# Nanobody variants against high molecular weight rubredoxin

Target, high molecular weight rubredoxin from Actinomycetes: MCGHQDAFDDMVDAIDYPMFVVTVASSGRRAGCLVGFASQTSIDPQRFLIGISKRNHTHDIALDADHLAVHLLPKDRLDLAKLFGGHSGYEVDKFTRCEWSEGPHGLPILDGAAFWFAGEILRRIDTGDHDGFLLEPVDGGTRTGSEDPKAWITFSDVHDLEPGRDA

Starting nanobody, numbered sequentially along its chain: QVQLQESGGGLVQPGGSLRLSCAASGFTSRYDRMSWVRQAPGEGREWVSTIIWIEEAIYYADSVEGRFTIARDNVKNTLYLLMDSLKSDDTAVYYCARGRYGRRRHRFDYWGQGTQVTVSS

Predicted complex (target, then binder):
């Protein structure tokens, strides 16, 4: 019989979820990271909650910011997810390795995104090893040709292990 | 299947340095949690350090922070632990361990065989 921690771990292992790239700019600095702890949390008013690790550089800049940009990437842009989801022990200026432009509130907007929105940070919530950023969408865009129903990057796309648990 | 092989252990004097390596074979994920865990004689296992690349996050136990550095080379599929300013308390078998993303950082599903680090004069 599994304990409650084992059952929760099993559920986490079984679920898949969309991955987003979050970008931020504040005080002349910009950053971005890959995020999977994310969901719409209210329809009216519209709310979106994202979790950013307290240890991630993007988190430090987001603490000082008023807005974040959230990007949904098509599956053919896994290169962007890999760029924003860690590197081989090097700190890299990710914005020299992708196409982007300055968007609303100075936010870096990735050209490769199928959809993006700029969110005003309404609250910061200490959730443990992450902070939750509660966002109100205030601007956004869609890349031409993104109206097709396409699969979007998910956790399983970036995590290329076989499905199921290793024994 | 996933196999982890540590190397780089040895005998070193207090104040010395060592670099441990953990070569991984049989898995392709760049985003699993990778950790170092150590076990001194007669003691339980003590978590040392974790890297979670998808979050660009690095964690250290208080006892080693400032002296040890964890790194991961995704191209070589290799995890490193650079140990500086070694103390006799650091004497232990050091294990490389892997856990799936989303699990608590000290819950692991693969372990290496370990490499012995001995700090003595």
């Amino acid at each position: 019989m599994c304990g409650h921690q084992d059952a929760f771990d099993d559920m986490v292992d079984a679920i898949d979820y969309p991955m987003f790239v979050v970008t931020v700019a504040s005080s002349g600095r910009r950053a971005g990271c890959l995020v999977g702890f994310a969901s719409q949390t209210s329809i009216d008013p519209q709310r979106f909650l994202i979790g950013i690790s307290k240890r991630n550089h993007t988190h430090d800049i987001a603490l000082d910011a008023d807005h974040l940009a959230v990007h949904l990437l098509p599956k053919d842009r896994l290169d962007l997810a890999k760029l924003f989801g860690g590197h081989s022990g090097y700190e890299v200026d990710k914005f020299t390795r992708c196409e982007w432009s300055e968007g609303p509130h100075g936010l870096p907007i990735l050209d490769g995104a199928a959809f993006w929105f700029a969110g005003e940070i309404l609250r910061r919530i200490d959730t443990g090893d992450h902070d939750g950023f509660l966002l109100e969408p205030v601007d956004g865009g869609t890349r031409t040709g993104s109206e097709d129903p396409k699969a979007w990057i998910t956790f399983s796309d970036v995590h290329d292990l076989e499905p199921g648990r290793d024994a | 299947q996933v196999q982890l092989q540590e190397s780089g252990g040895g005998l070193v004097q207090p104040g010395g340095s060592l670099r441990l390596s953990c070569a991984a074979s049989g898995f392709t994920s760049r985003y699993d949690r990778m950790s170092w865990v150590r076990q001194a004689p007669g003691e339980g296992r003590e978590w040392v350090s974790t890297i979670i690349w998808i979050e660009e996050a690095i964690y250290y136990a208080d006892s080693v922070e400032g002296r040890f550095t964890i790194a991961r080379d995704n191209v070589k599929n290799t995890l490193y632990l650079l140990m500086d300013s070694l103390k006799s308390d650091d004497t232990a078998v050091y294990y490389c361990a892997r856990g799936r993303y989303g699990r608590r950082r000290h819950r692991f599903d693969y372990w290496g065989q370990g490499t012995q680090v001995t700090v003595s004069s």

All structures here were computed, and the effects on binding were predicted from them rather than measured.

## Round 1: p.Trp53Leu

Trp53, in the binder's CDR2, lay against target His87 and Ser88. Replacing it with leucine had a positive predicted effect, and the variant became the current lead. Leu53 rested on target Gly86, while binder Glu56 gained contact with His87. The smaller side chain may have let CDR2 settle closer to this target loop.

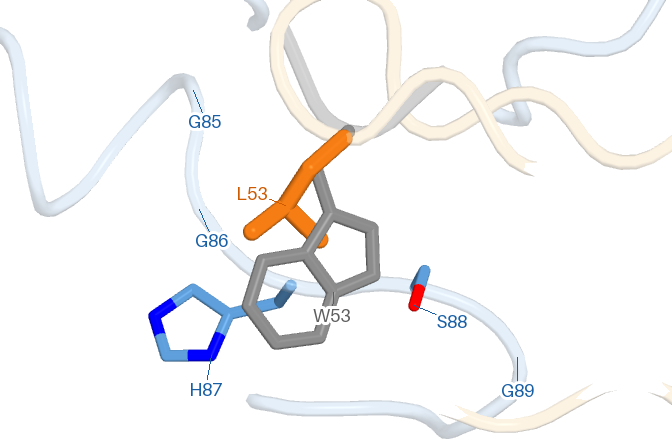
The p.Trp53Leu edit beside target Gly86, His87 and Ser88, with the old side chain gray, the new one orange and target residues blue. The close-ups each come from a single predicted structure, whose polar contacts are dashed; the text counts only contacts that most of the models share.

## Round 2: p.Tyr31Ser

In CDR1, Tyr31 touched target Gly85 and Val158 and hydrogen-bonded to the Gly85 backbone. Serine left predicted binding essentially unchanged and was not kept. It met target Phe155 and formed a hydrogen bond to His159. Binder Asp32 lost its own bond to His159, while binder Ile54 reached Val158, so gains and losses probably balanced.

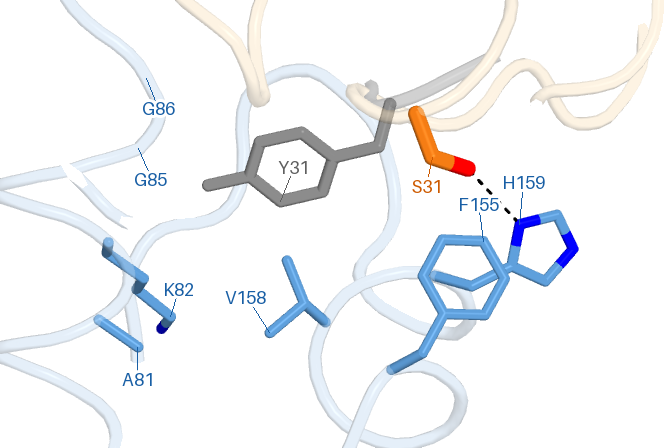
The p.Tyr31Ser edit with target Gly85, Phe155, Val158 and His159.

## Round 3: p.Tyr101Leu

Tyr101 of CDR3 sat against target Phe37 and Phe155. The leucine variant was a much poorer predicted binder and was dropped. It could not be placed reliably on the target, which suggests that a branched aliphatic group was no substitute for tyrosine in this aromatic patch.

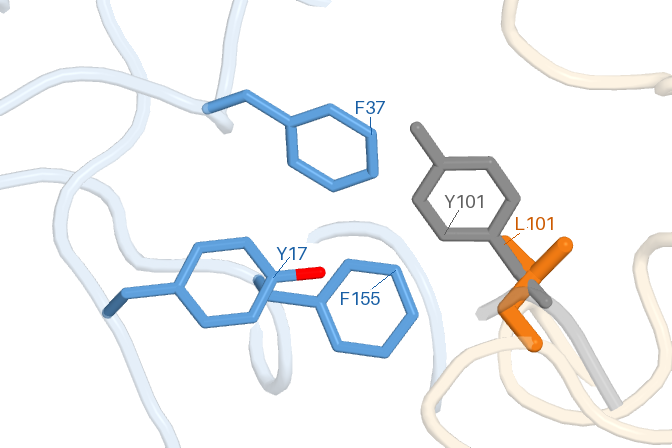
The p.Tyr101Leu variant laid onto the earlier design's pose, near target Tyr17, Phe37 and Phe155.

## Round 4: p.Glu55Gln

Glu55 in CDR2 contacted target Ser53, hydrogen-bonded to His130 and made a backbone hydrogen bond with Asn56. The predicted effect of glutamine was strongly negative, so glutamate stayed. No dependable binding geometry emerged. Since glutamine has nearly the same shape, the negative charge or the paired acceptor oxygens probably mattered.

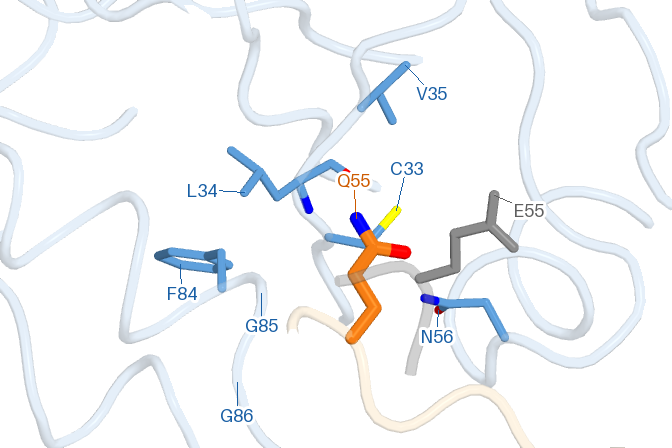
The p.Glu55Gln variant overlaid on the earlier pose, with target Leu34, Asn56 and Gly85.

## Round 5: p.Tyr101Phe

This edit removed the hydroxyl from binder Tyr101, whose ring met target Phe37 and Phe155. Predicted binding fell sharply, and the current lead stood. The variant's position on the target was uncertain. Together with the leucine result, this implies a need for the whole phenol group, although tyrosine's contacts revealed no partner for the hydroxyl.

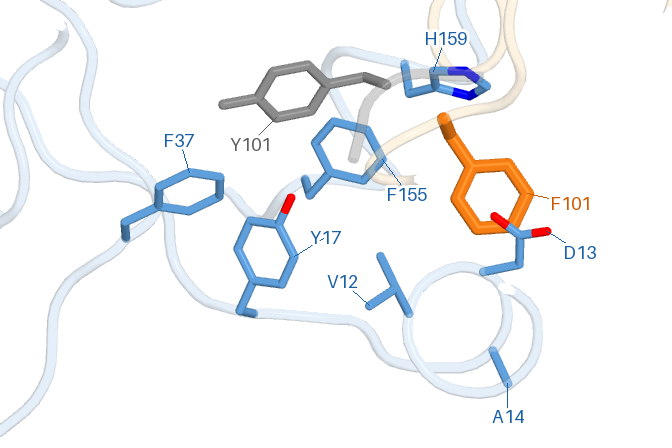
The p.Tyr101Phe variant superimposed on the earlier pose, among target Asp13, Tyr17, Phe37 and Phe155.

## Round 6: p.Glu55Arg

Arginine reversed the charge of binder Glu55, next to target Ser53, Asn56 and His130. The result was a far poorer predicted binder, which was set aside. As with glutamine, no trustworthy complex was modelled. Loss of the carboxylate is the likeliest shared cause, perhaps compounded here by bulk.

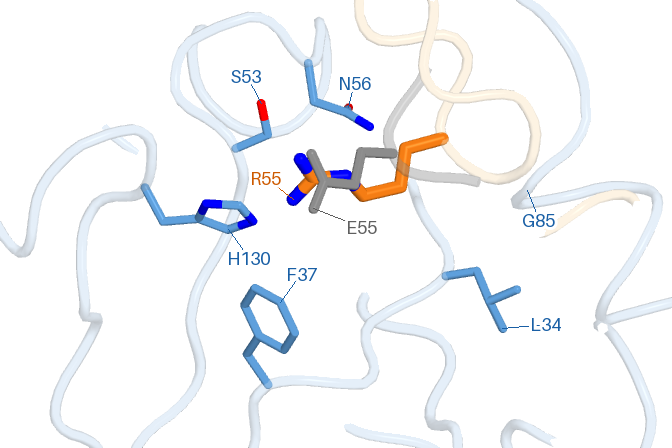
The p.Glu55Arg variant laid onto the earlier pose, beside target Ser53, Asn56 and His130.

## Round 7: p.Arg33Thr

Arg33 in CDR1 had no persistent contact with the target. With threonine the predicted effect was positive, and the edit joined the current lead. Thr33 had no lasting partner either. Elsewhere, binder framework residue Glu65 gained a salt bridge to target Arg55, binder Arg104 engaged target Asp9, and binder Arg100 lost its salt bridge to target Asp13. The benefit was presumably indirect, perhaps because a shorter side chain let neighboring loops shift.

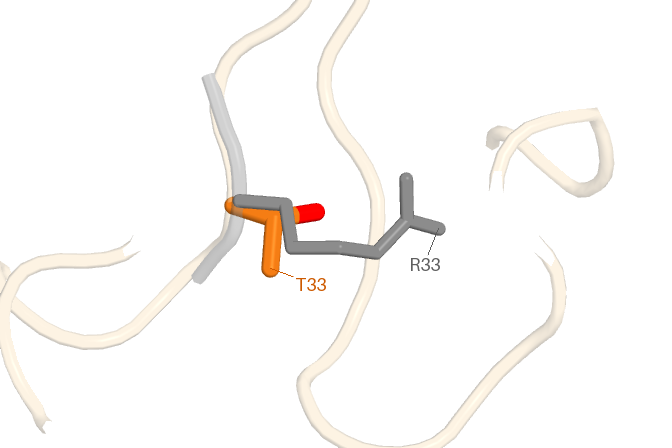
The p.Arg33Thr edit, with no target residue near enough to be drawn.

## Round 8: p.Arg100Glu

Arg100 in CDR3 still leaned against target Asp13. Glutamate had a large negative predicted effect and was not adopted. The variant found no reliable placement. Repulsion is a plausible reason, since Asp13 shares an acidic helix with Asp6, Asp9 and Asp10.

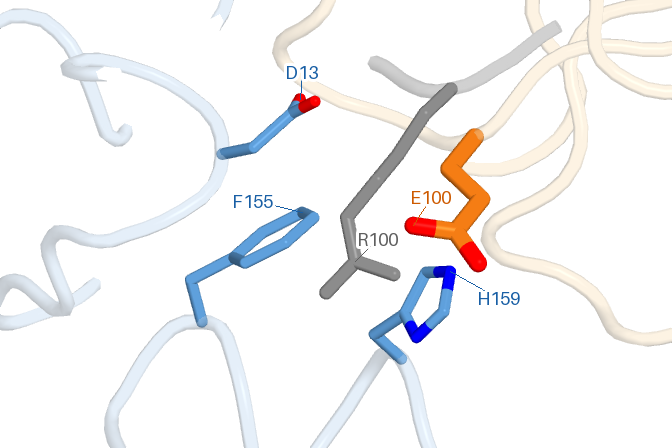
The p.Arg100Glu variant overlaid on the earlier pose, with target Asp13, Phe155 and His159.

## Round 9: p.Tyr31His/p.Arg104Ser

Binder Tyr31 hydrogen-bonded to the target's Gly85 backbone and touched Val158 and His159. Arg104, in CDR3, formed salt bridges with target Asp6 and Asp9 and a hydrogen bond with Gln5. Editing both gave a better predicted binder, which became the current lead.

His31 rested on target His159. Ser104 kept a backbone hydrogen bond to target Asp9 and added a bond through its side chain. Binder Ile54 reached target Val158 and binder His106 reached target Gln5, though binder Arg107 lost a salt bridge to Asp9. Smaller polar residues may have fitted more comfortably, but neither edit can be credited alone.

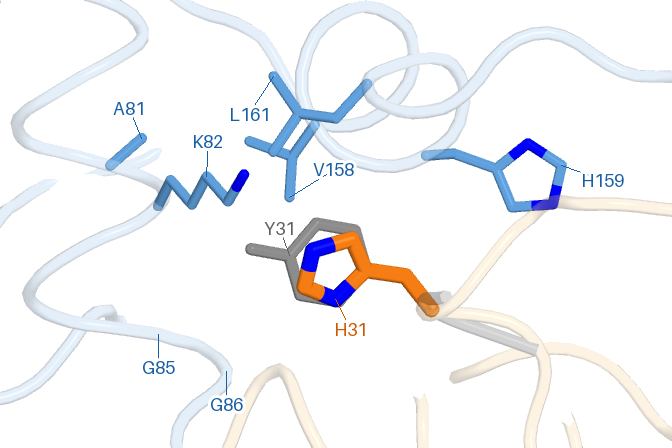
The p.Tyr31His edit near target Gly85, Val158 and His159.

## Round 10: p.Arg30Asn

Arg30 of CDR1 only grazed target Lys82, Gly85 and Gly86. The predicted effect of asparagine was neutral, and arginine remained. Asn30 touched target Pro163 and formed a hydrogen bond between its main chain and that of Leu161. Binder Glu56 lost its bond to the target's Gly86 backbone, possibly cancelling any gain.

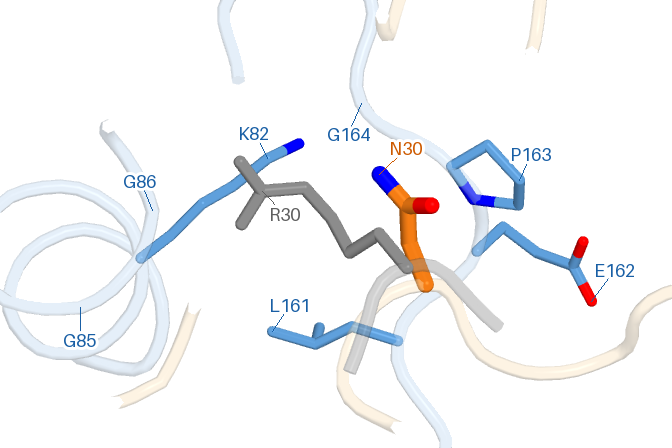
The p.Arg30Asn edit with target Lys82, Gly86, Leu161 and Pro163.

## Round 11: p.His31Leu/p.Arg107Asp

Binder His31 lay on target His159. Arg107, in CDR3, formed a salt bridge with target Asp10, touched Asp9 and hydrogen-bonded to the Asp6 backbone. The combined predicted effect was strongly negative, and both edits were discarded.

Leu31 had no consistent target partner, Asp107 sat near the like charge of target Asp9, and binder Ser104 lost a hydrogen bond to that aspartate. Repulsion from the acidic helix is a reasonable explanation, but the edit at position 31 may also have contributed.

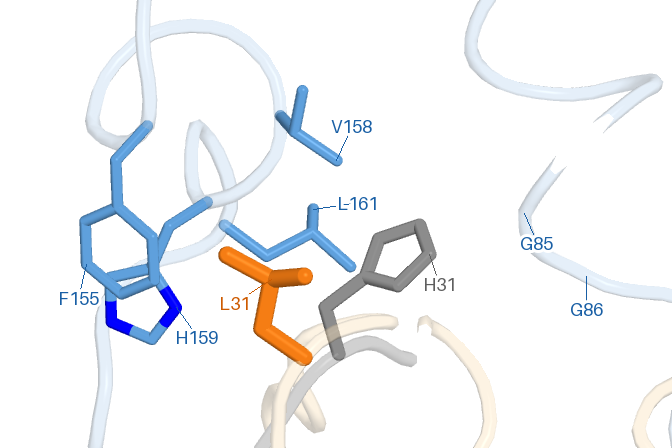
The p.His31Leu edit beside target Phe155, Val158 and His159.

## Round 12: p.Arg30Gln

Glutamine replaced binder Arg30, which skimmed target Lys82, Gly85 and Gly86. Predicted binding was about the same, so the current lead was retained. Gln30 met target Asp166, and binder Phe27 met target Pro163. These contacts near the end of the target chain apparently added little.

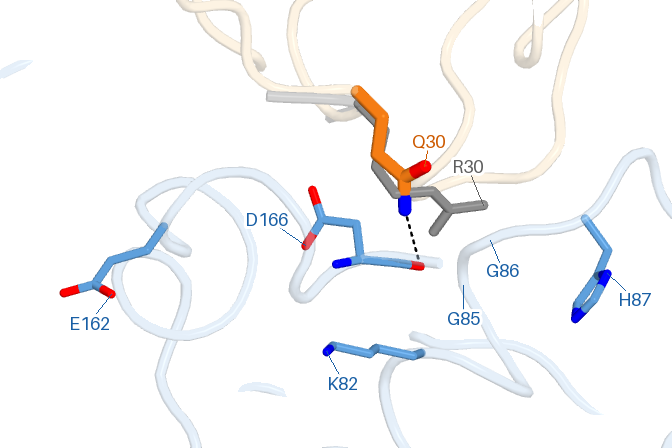
The p.Arg30Gln edit with target Lys82, Gly85, Gly86 and Asp166.

## Round 13: p.Tyr59Asn

Tyr59 in CDR2 hydrogen-bonded to target Ser53 and lay against Arg55 and Asp129. Asparagine made a much poorer predicted binder and was rejected. Only a glancing contact with Arg55 survived. The short amide probably lacked both the reach to Ser53 and the broad packing surface of the ring.

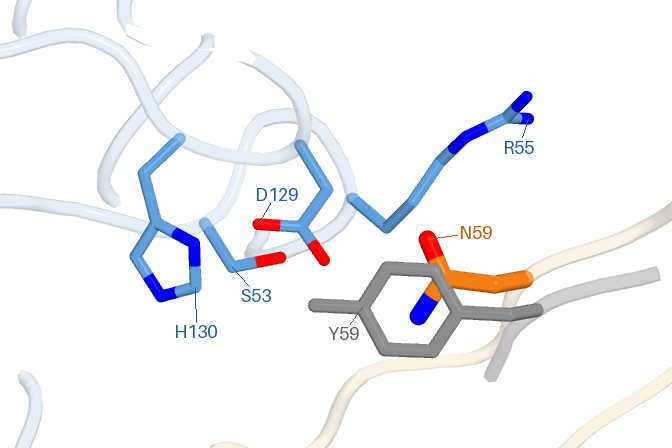
The p.Tyr59Asn edit among target Ser53, Arg55, Asp129 and His130.

## Round 14: p.Ser104Phe

Binder Ser104 held target Asp9 through backbone and side-chain hydrogen bonds. For phenylalanine the predicted effect was heavily negative, and serine was kept. Phe104 lost those bonds and merely brushed target Asp129, while binder His106 took up contact with Asp9. A bulky nonpolar ring likely suited the acidic surface poorly and displaced the loop.

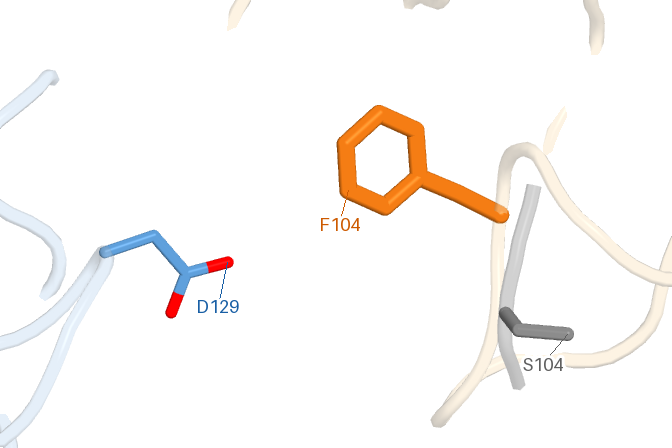
The p.Ser104Phe edit near target Asp129, with the old binder laid onto the new pose.

## Round 15: p.Arg30His

Binder Arg30, in light contact with target Lys82, Gly85 and Gly86, was changed to histidine. This made no appreciable difference to predicted binding and was not carried forward. His30 made only faint contacts, with target Gly85, Gly86, His159, Leu161 and Pro163. Like asparagine and glutamine, it suggested a tolerant position at the rim of the interface.

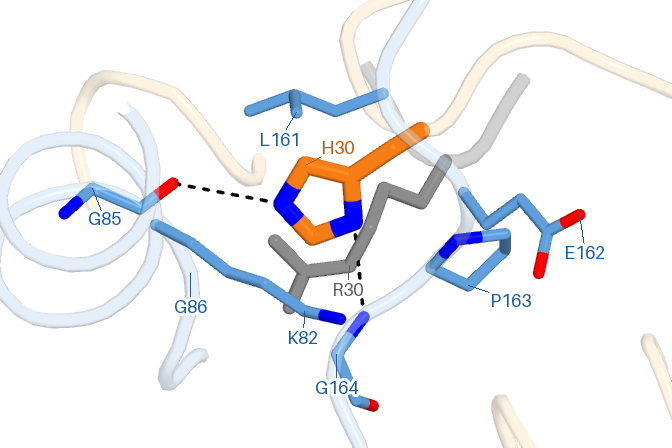
The p.Arg30His edit beside target Gly85, Gly86, Leu161 and Pro163.

## What the predictions favor

The best design came from round 9 and carried p.Tyr31His/p.Arg33Thr/p.Trp53Leu/p.Arg104Ser. It was a far better predicted binder than the starting nanobody, with a confidently modelled interface.

Its sequence: QVQLQESGGGLVQPGGSLRLSCAASGFTSRHDTMSWVRQAPGEGREWVSTIILIEEAIYYADSVEGRFTIARDNVKNTLYLLMDSLKSDDTAVYYCARGRYGRSRHRFDYWGQGTQVTVSS

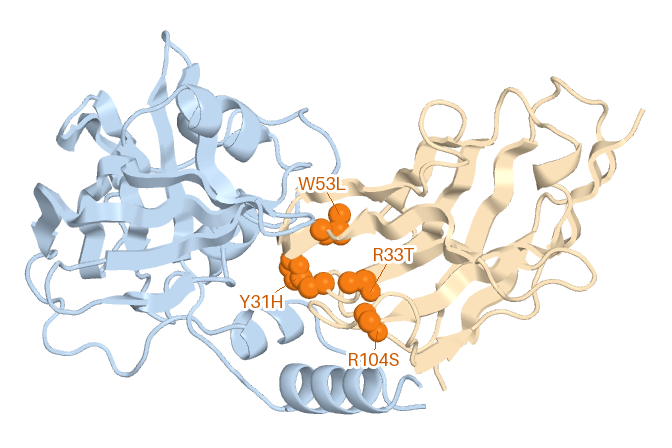
The whole final complex, with the target pale blue, the binder pale orange and side chains that differ from the start as orange spheres.

The predictions favor an interface carried mainly by CDR2 and CDR3. The binder needs tyrosine at 101 against target Phe37 and Phe155, glutamate at 55 toward target Asn56 and His130, and tyrosine at 59 across target Ser53, Arg55 and Asp129. Binder Ile54 covered a hydrophobic patch and Glu56 paired with target Lys94, though neither was varied.

Along the target's acidic helix, the predictions favor positive charge and hydrogen-bond donors: arginine at binder position 100, probably arginine at 107, and a small polar residue such as serine at 104. Elsewhere on the binder they prefer leucine to tryptophan at 53 and threonine to arginine at 33, while 30 and 31 accept several polar residues. They disfavor acidic or bulky nonpolar groups facing the helix, loss of the Glu55 carboxylate, and trimming of Tyr59 or Tyr101, the latter even by its hydroxyl.